Scientist: The target is SigZ, an RNA polymerase sigma factor from Clostridia, and the binder is an 83-residue minibinder.

Target sequence: MSASGEIASCLKTMIEHLPEKYKEAIMLTEFYELTQKELSERLGLSLSGAKSKVQRARGLLKEMLLGCCHLEFDRLGNIIEYSHKTKDCKFC

Starting binder: MKLSLEDIVSLFFEEIAKKKGGDPSEYAIDLNIFGSRDILKALKEFFDNLPKEVIEEEAKEQFKEYIENVKKRSKKFKKEILN

Predicted complex (target, then binder):
């Protein structure tokens, strides 16, 4: 399995462990491509509230990823190395 | 000596981390994994604000291609997550 496929599997598990309000926000905007306006209307939030919720959800995912995985990047930001930091990571 | 595409992108990650805090790799994650439109916009602005004289001739076309590849890669990655 490719490194991108392994990372995708980990992120899927991490998303499932998010608090439901953040999981919904990230799934609808980042993966189902709703606009921030569409998200705000669906959730009954202001536009800025919807944007803030997505940013917090993304931040939580990034913290989980960096806490669980060792990633090496080239100068263009491509992933050239992927491994688990600890055996205790339950998302991968 | 003129800046290559790799020089420009590397400098961008260092500069945004300096301004917003954190490690340059965090912004590489935002751009290349999450396809963050805010980071992509910041990168385009960073490139547009560079003096043309310091940019390697080939880097202008390479930058356009790089932006499209980032978009394609993040879309493919997100599609894998949904499956």
């Amino acid at each position: 399995m490719s490194a991108s496929g392994e990372i995708a599997s980990c992120l899927k598990t991490m998303i499932e462990h998010l608090p439901e309000k953040y999981k919904e926000a990230i799934m609808l905007t980042e993966f189902y491509e709703l606009t921030q306006k569409e998200l705000s209307e669906r959730l009954g939030l202001s536009l800025s509230g919807a944007k803030s919720k997505v940013q917090r959800a993304r931040g939580l995912l990034k913290e989980m990823l960096l806490g669980c995985c060792h990633l090496e990047f080239d100068r263009l930001g491509n992933i050239i190395e992927y491994s688990h930091k600890t055996k205790d990571c339950k998302f991968c | 000596m003129k800046l290559s595409l790799e020089d420009i992108v590397s400098l961008f990650f260092e500069e945004i981390a300096k301004k917003k805090g954190g490690d340059p790799s965090e912004y590489a994650i935002d751009l290349n994994i999450f396809g963050s439109r805010d980071i992509l916009k910041a990168l385009k602005e960073f490139f547009d604000n560079l003096p043309k004289e310091v940019i390697e001739e080939e880097a202008k076309e390479q930058f356009k291609e790089y932006i499209e590849n980032v978009k394609k890669r993040s879309k493919k990655f997100k599609k894998e997550i949904l499956n």

What does the site look like?

Colleague: It spans target helices bearing nonpolar residues such as L11, F31 and L65 alongside charged E30, R58 and K62, a strand carrying F73, and the loop from R75 to I79. All the structures and binding changes here are computed predictions, not experimental observations.

Scientist: Take each variant against the running best, for now the starting binder. What does E80K do in binder helix 4?

Colleague: E80 only grazes target S4, G5 and A8. With lysine, predicted affinity is about the same, so the substitution is set aside. K80 hydrogen-bonds to target S4 and rests against A8, while binder L82 loses contact with target Y32. The gains and loss may cancel.

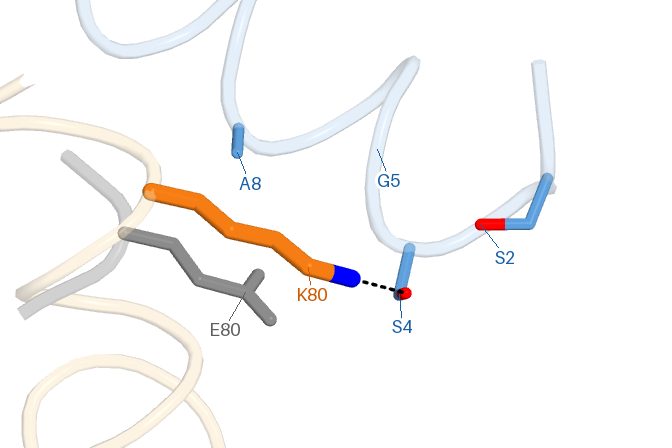
E80K beside target S4, G5 and A8, with the old side chain gray, the new one orange and target residues blue. Throughout, dashed lines are the polar contacts of just the one model drawn; the text follows the consensus of the predictions, so the two can differ.

Scientist: What about N32Q in helix 2?

Colleague: N32 lies against target G77 and hydrogen-bonds to its backbone. The variant is predicted to bind better and becomes the running best. Q32 still touches G77 but bonds to the backbone of target L76, so the longer amide may suit this loop. Shifts elsewhere could also contribute: binder F13, E26 and S36 gain contacts with target L76, K62 and E30, respectively.

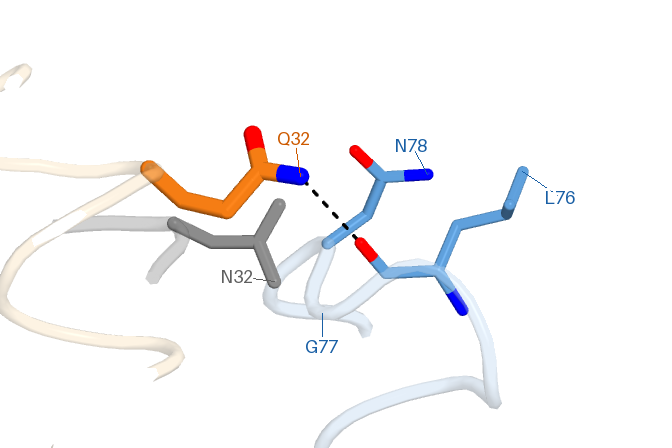
N32Q with target L76, G77 and N78.

Scientist: And R73P in helix 4?

Colleague: Binder R73 hydrogen-bonds to target N78. Proline is predicted to diminish binding, so arginine stays. P73 has no stable contact with the target, and binder S36 loses its bond to target E30. Lacking a backbone amide hydrogen, proline may also disturb the helix.

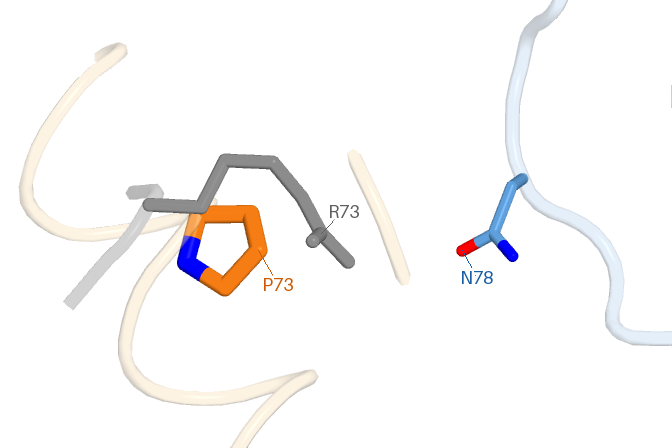
R73P with target N78.

Scientist: Farther along that helix, how does I81M fare?

Colleague: I81 sits against target A8, K12 and F31. Predicted affinity is lower with methionine. M81 keeps A8 and F31 but trades K12 for target L11, which binder F34 stops touching. A flexible, unbranched chain probably fits this patch less snugly than isoleucine.

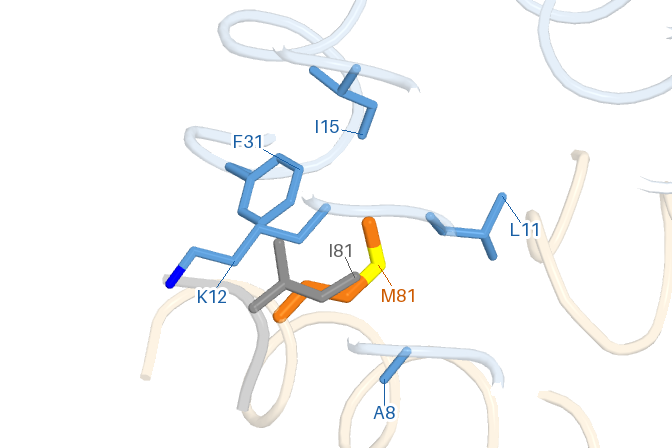
I81M among target A8, L11, K12, I15 and F31.

Scientist: What happens with I33L in helix 2?

Colleague: I33 touches target I79. Leucine is predicted to boost binding, and joins Q32 in the running best. L33 touches that same residue, so the contacts don't explain the gain. Leucine's greater preference for helices is one possible reason.

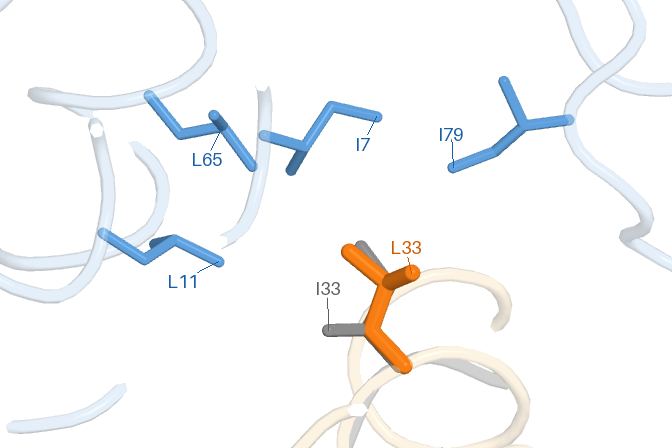
I33L with target I7, L11, L65 and I79.

Scientist: How about I39Y in helix 3?

Colleague: I39 makes only glancing contact with target R58. This variant is predicted to bind worse. Tyrosine engages R58 no further, while binder E26 shifts from target K62 to L66 and binder F13 loses target L76. The larger ring may unsettle the binder's own packing.

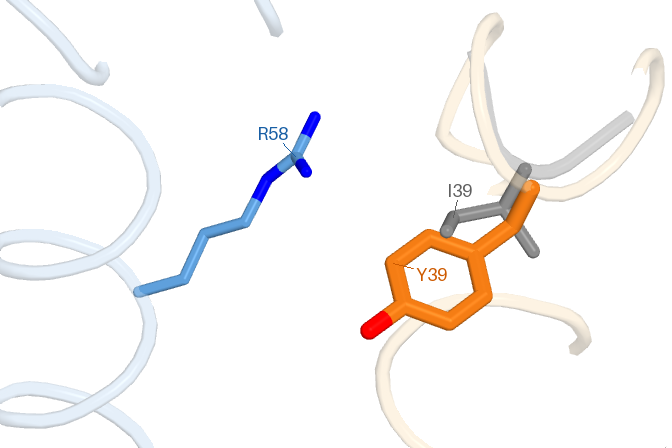
I39Y near target R58.

Scientist: What does S36F do, in the loop before that helix?

Colleague: S36 hydrogen-bonds to target E30. Predicted affinity is far lower with phenylalanine. The ring lies against target E30 and R58, and some contacts form elsewhere, but the serine's bond is gone and binder E26 loses target K62. Covering a carboxylate with a nonpolar ring while removing its partner is probably costly.

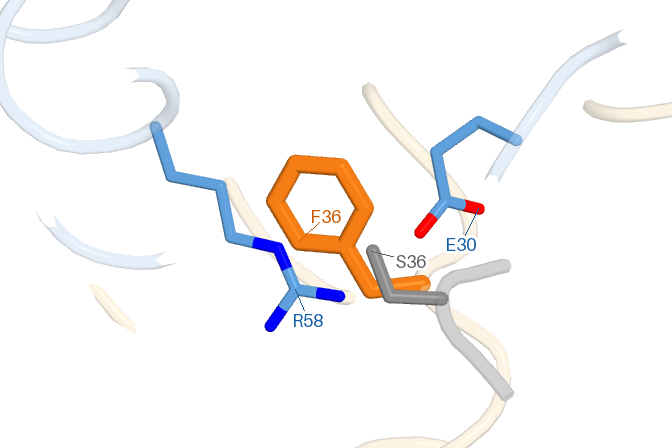
S36F with target E30 and R58.

Scientist: And N83E, at the binder's C-terminus?

Colleague: In the running best, N83 just brushes target K12. Predicted binding is essentially unchanged, and asparagine stays. E83 makes a backbone hydrogen bond to K12, but no salt bridge appears, which may be why the added charge brings nothing.

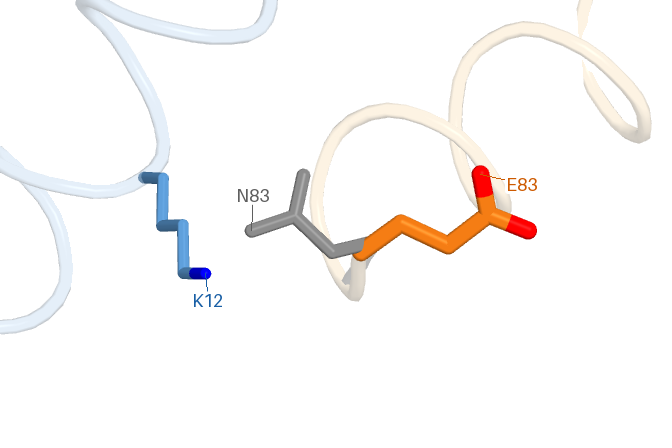
N83E beside target K12.

Scientist: What does E80K do now that Q32 and L33 are present?

Colleague: E80 again only skims target S4, G5 and A8. This time the variant is predicted to bind better, and K80 enters the running best. It hydrogen-bonds to target S4, while binder E6 gains a salt bridge to target R75 and binder Q32 reaches target N78. The S4 bond also formed earlier, so the benefit seems to depend on the surrounding interface.

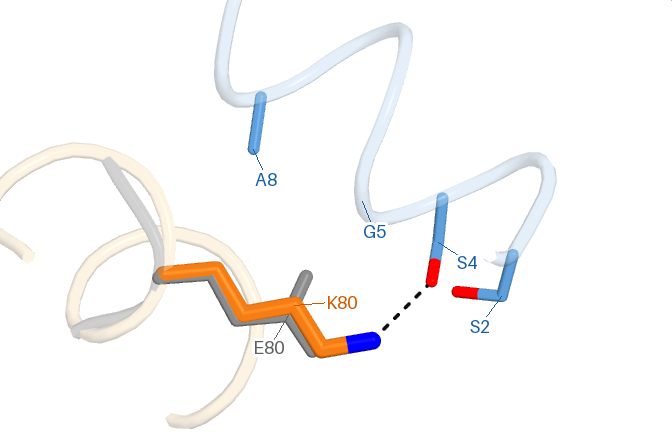
E80K with target S2, S4, G5 and A8.

Scientist: Turning to helix 1, what about F13M?

Colleague: F13 rests on target L76 and G77. Methionine is predicted to diminish binding. M13 holds no lasting target contact, and the salt bridge from binder E6 to target R75 disappears. A broad, rigid ring probably covers this loop better than a flexible chain.

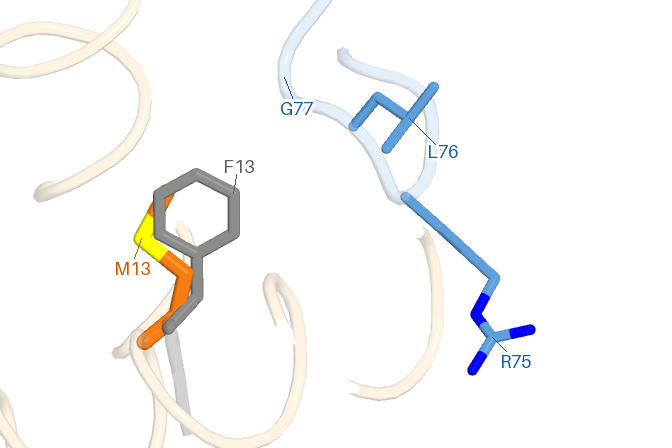
F13M with target R75, L76 and G77.

Scientist: And A28L in helix 2?

Colleague: A28 lies against target F73 and G77. The leucine variant is predicted to bind far worse. L28 touches the same residues, but binder F13 loses target L76 and G77. That suggests a space sized for a methyl group, where extra bulk displaces neighbors.

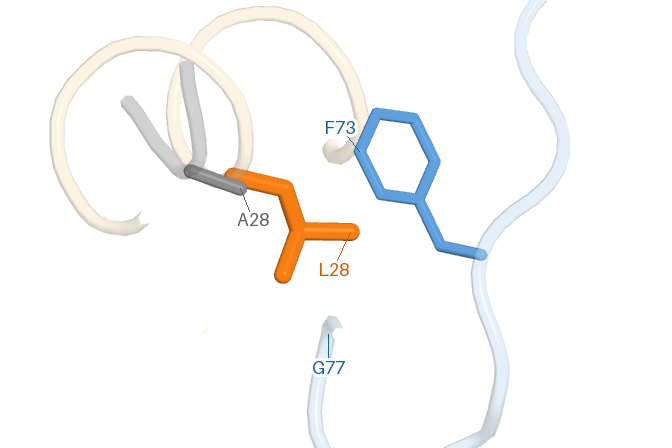
A28L with target F73 and G77.

Scientist: How does E6W in helix 1 compare?

Colleague: E6 contacts target R75 and L76, forming a salt bridge with the arginine. With tryptophan, predicted affinity is lower. W6 touches both residues but cannot pair charges with R75, which likely accounts for the drop.

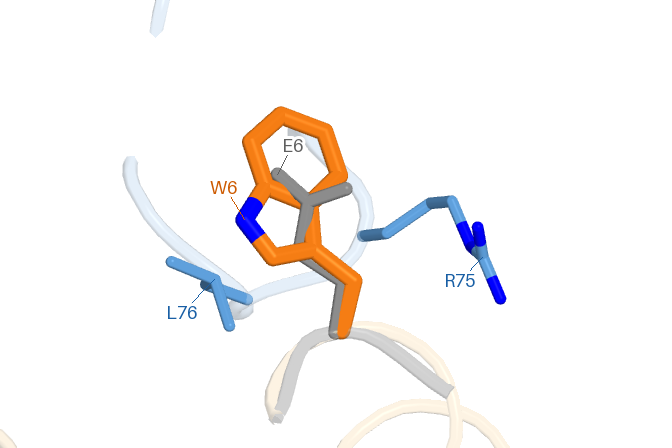
E6W beside target R75 and L76.

Scientist: Back at binder position 32, what does Q32V do?

Colleague: Q32 bonds to the backbone of target L76 and touches G77 and N78. Predicted affinity holds about level, so glutamine remains. V32 keeps only the G77 contact. The hydrogen bond therefore seems dispensable, and may not be the whole reason glutamine outranks asparagine. Perhaps valine compensates by being easier to bury.

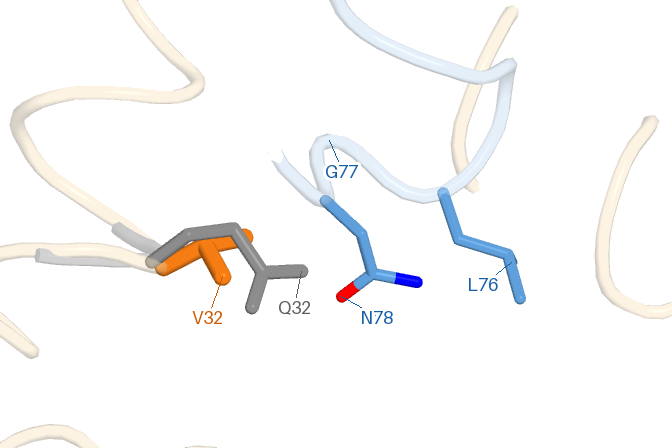
Q32V with target L76, G77 and N78.

Scientist: What about R37P, at the start of helix 3?

Colleague: R37 hydrogen-bonds to the backbone of target E33. This substitution is predicted to diminish binding. P37 makes no consistent target contact. Losing the hydrogen-bond donor is the likely cause, though proline also restricts the backbone.

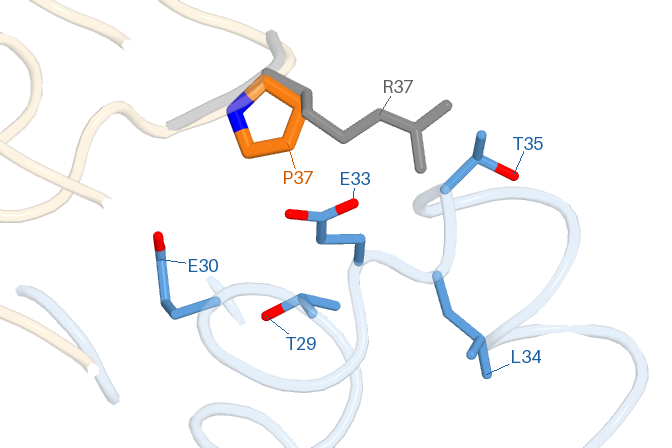
R37P near target T29, E30, E33, L34 and T35.

Scientist: And Y66F in helix 4?

Colleague: Binder Y66 leans on target L76 and hydrogen-bonds to its backbone. The variant is predicted to bind about as well, and tyrosine is retained. F66 preserves the packing without the bond, and binder E6 loses its salt bridge to target R75. The hydroxyl appears to add little.

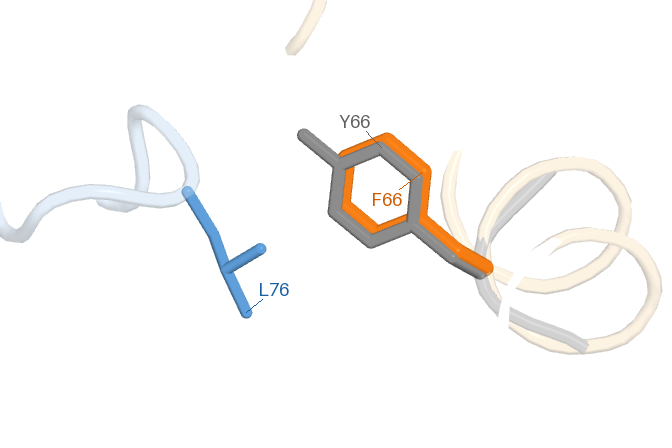
Y66F beside target L76.

Scientist: Returning to the binder loop, how does S36A fare?

Colleague: S36 still bonds to target E30 in the running best. Alanine is predicted to diminish binding sharply. A36 scarcely reaches target E30 or R58, and binder F34 also loses E30. Since both a small and a large nonpolar replacement cost so much, the missing hydroxyl is a likelier explanation than size alone.

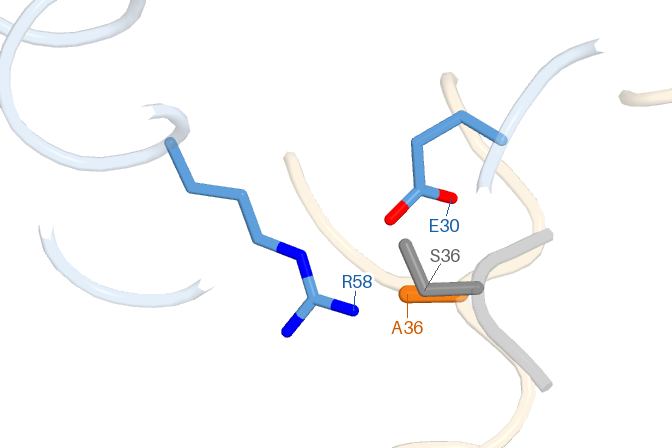
S36A with target E30 and R58.

Scientist: What does I81V do in helix 4?

Colleague: I81 now nestles among target A8, L11, K12 and F31. Valine's predicted affinity is lower. V81 keeps all those partners, though binder E26 loses a backbone hydrogen bond to target K62. Being a carbon shorter, valine probably fills the space less fully. Together with methionine, it suggests that both size and shape matter.

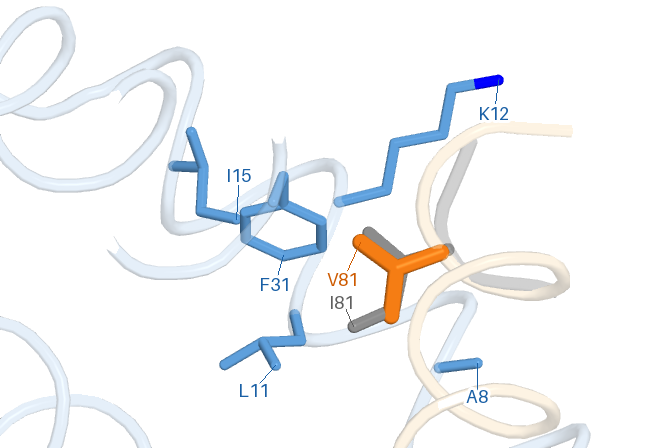
I81V among target A8, L11, K12, I15 and F31.

Scientist: And I29S in helix 2?

Colleague: I29 contacts target K62, L65, L66, L71 and F73. The serine variant is predicted to bind much worse. S29 retains only F73, while binder S25 loses that residue and binder F13 loses target L76 and G77. A small polar group likely leaves this hydrophobic pocket underfilled and loosens nearby packing.

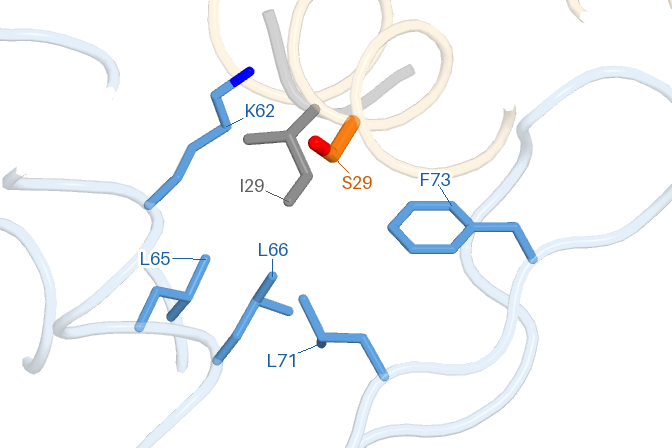
I29S with target K62, L65, L66, L71 and F73.

Scientist: Which design ranks highest overall?

Colleague: The one carrying N32Q, I33L and E80K. It is predicted to bind far better than the starting binder, and its interface is modelled with confidence.

Final binder: MKLSLEDIVSLFFEEIAKKKGGDPSEYAIDLQLFGSRDILKALKEFFDNLPKEVIEEEAKEQFKEYIENVKKRSKKFKKKILN

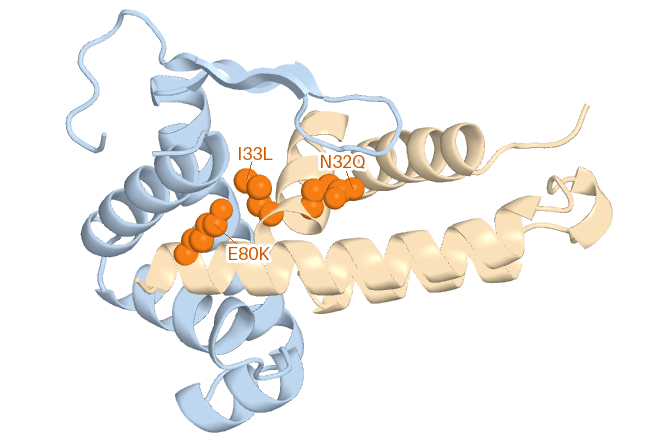
The final complex, with the target pale blue, the binder pale orange and side chains that differ from the start as orange spheres.

Scientist: So what does this target want from a binder?

Colleague: The predictions favor closely fitted nonpolar side chains. On the binder, that means isoleucine at 29 for the pocket around target L65 and F73, isoleucine at 81 against target A8, L11 and F31, and leucine at 33 against target I79. Around target L76 and G77, they favor phenylalanine at binder position 13 and a small alanine at 28, while either tyrosine or phenylalanine serves at 66.

Among polar contacts, they favor binder S36 for target E30 above all, along with binder E6 for target R75, binder R37 for the backbone of target E33, and binder R73 for target N78. Binder K80 helps once Q32 and L33 are present, and position 32 accepts glutamine or valine.

The predictions weigh most heavily against bulk at binder position 28, a small polar residue at 29 and losing the hydroxyl at 36. They also disfavor proline at 37 or 73, tryptophan at 6, tyrosine at 39, methionine at 13 or 81, and trimming 81 to valine.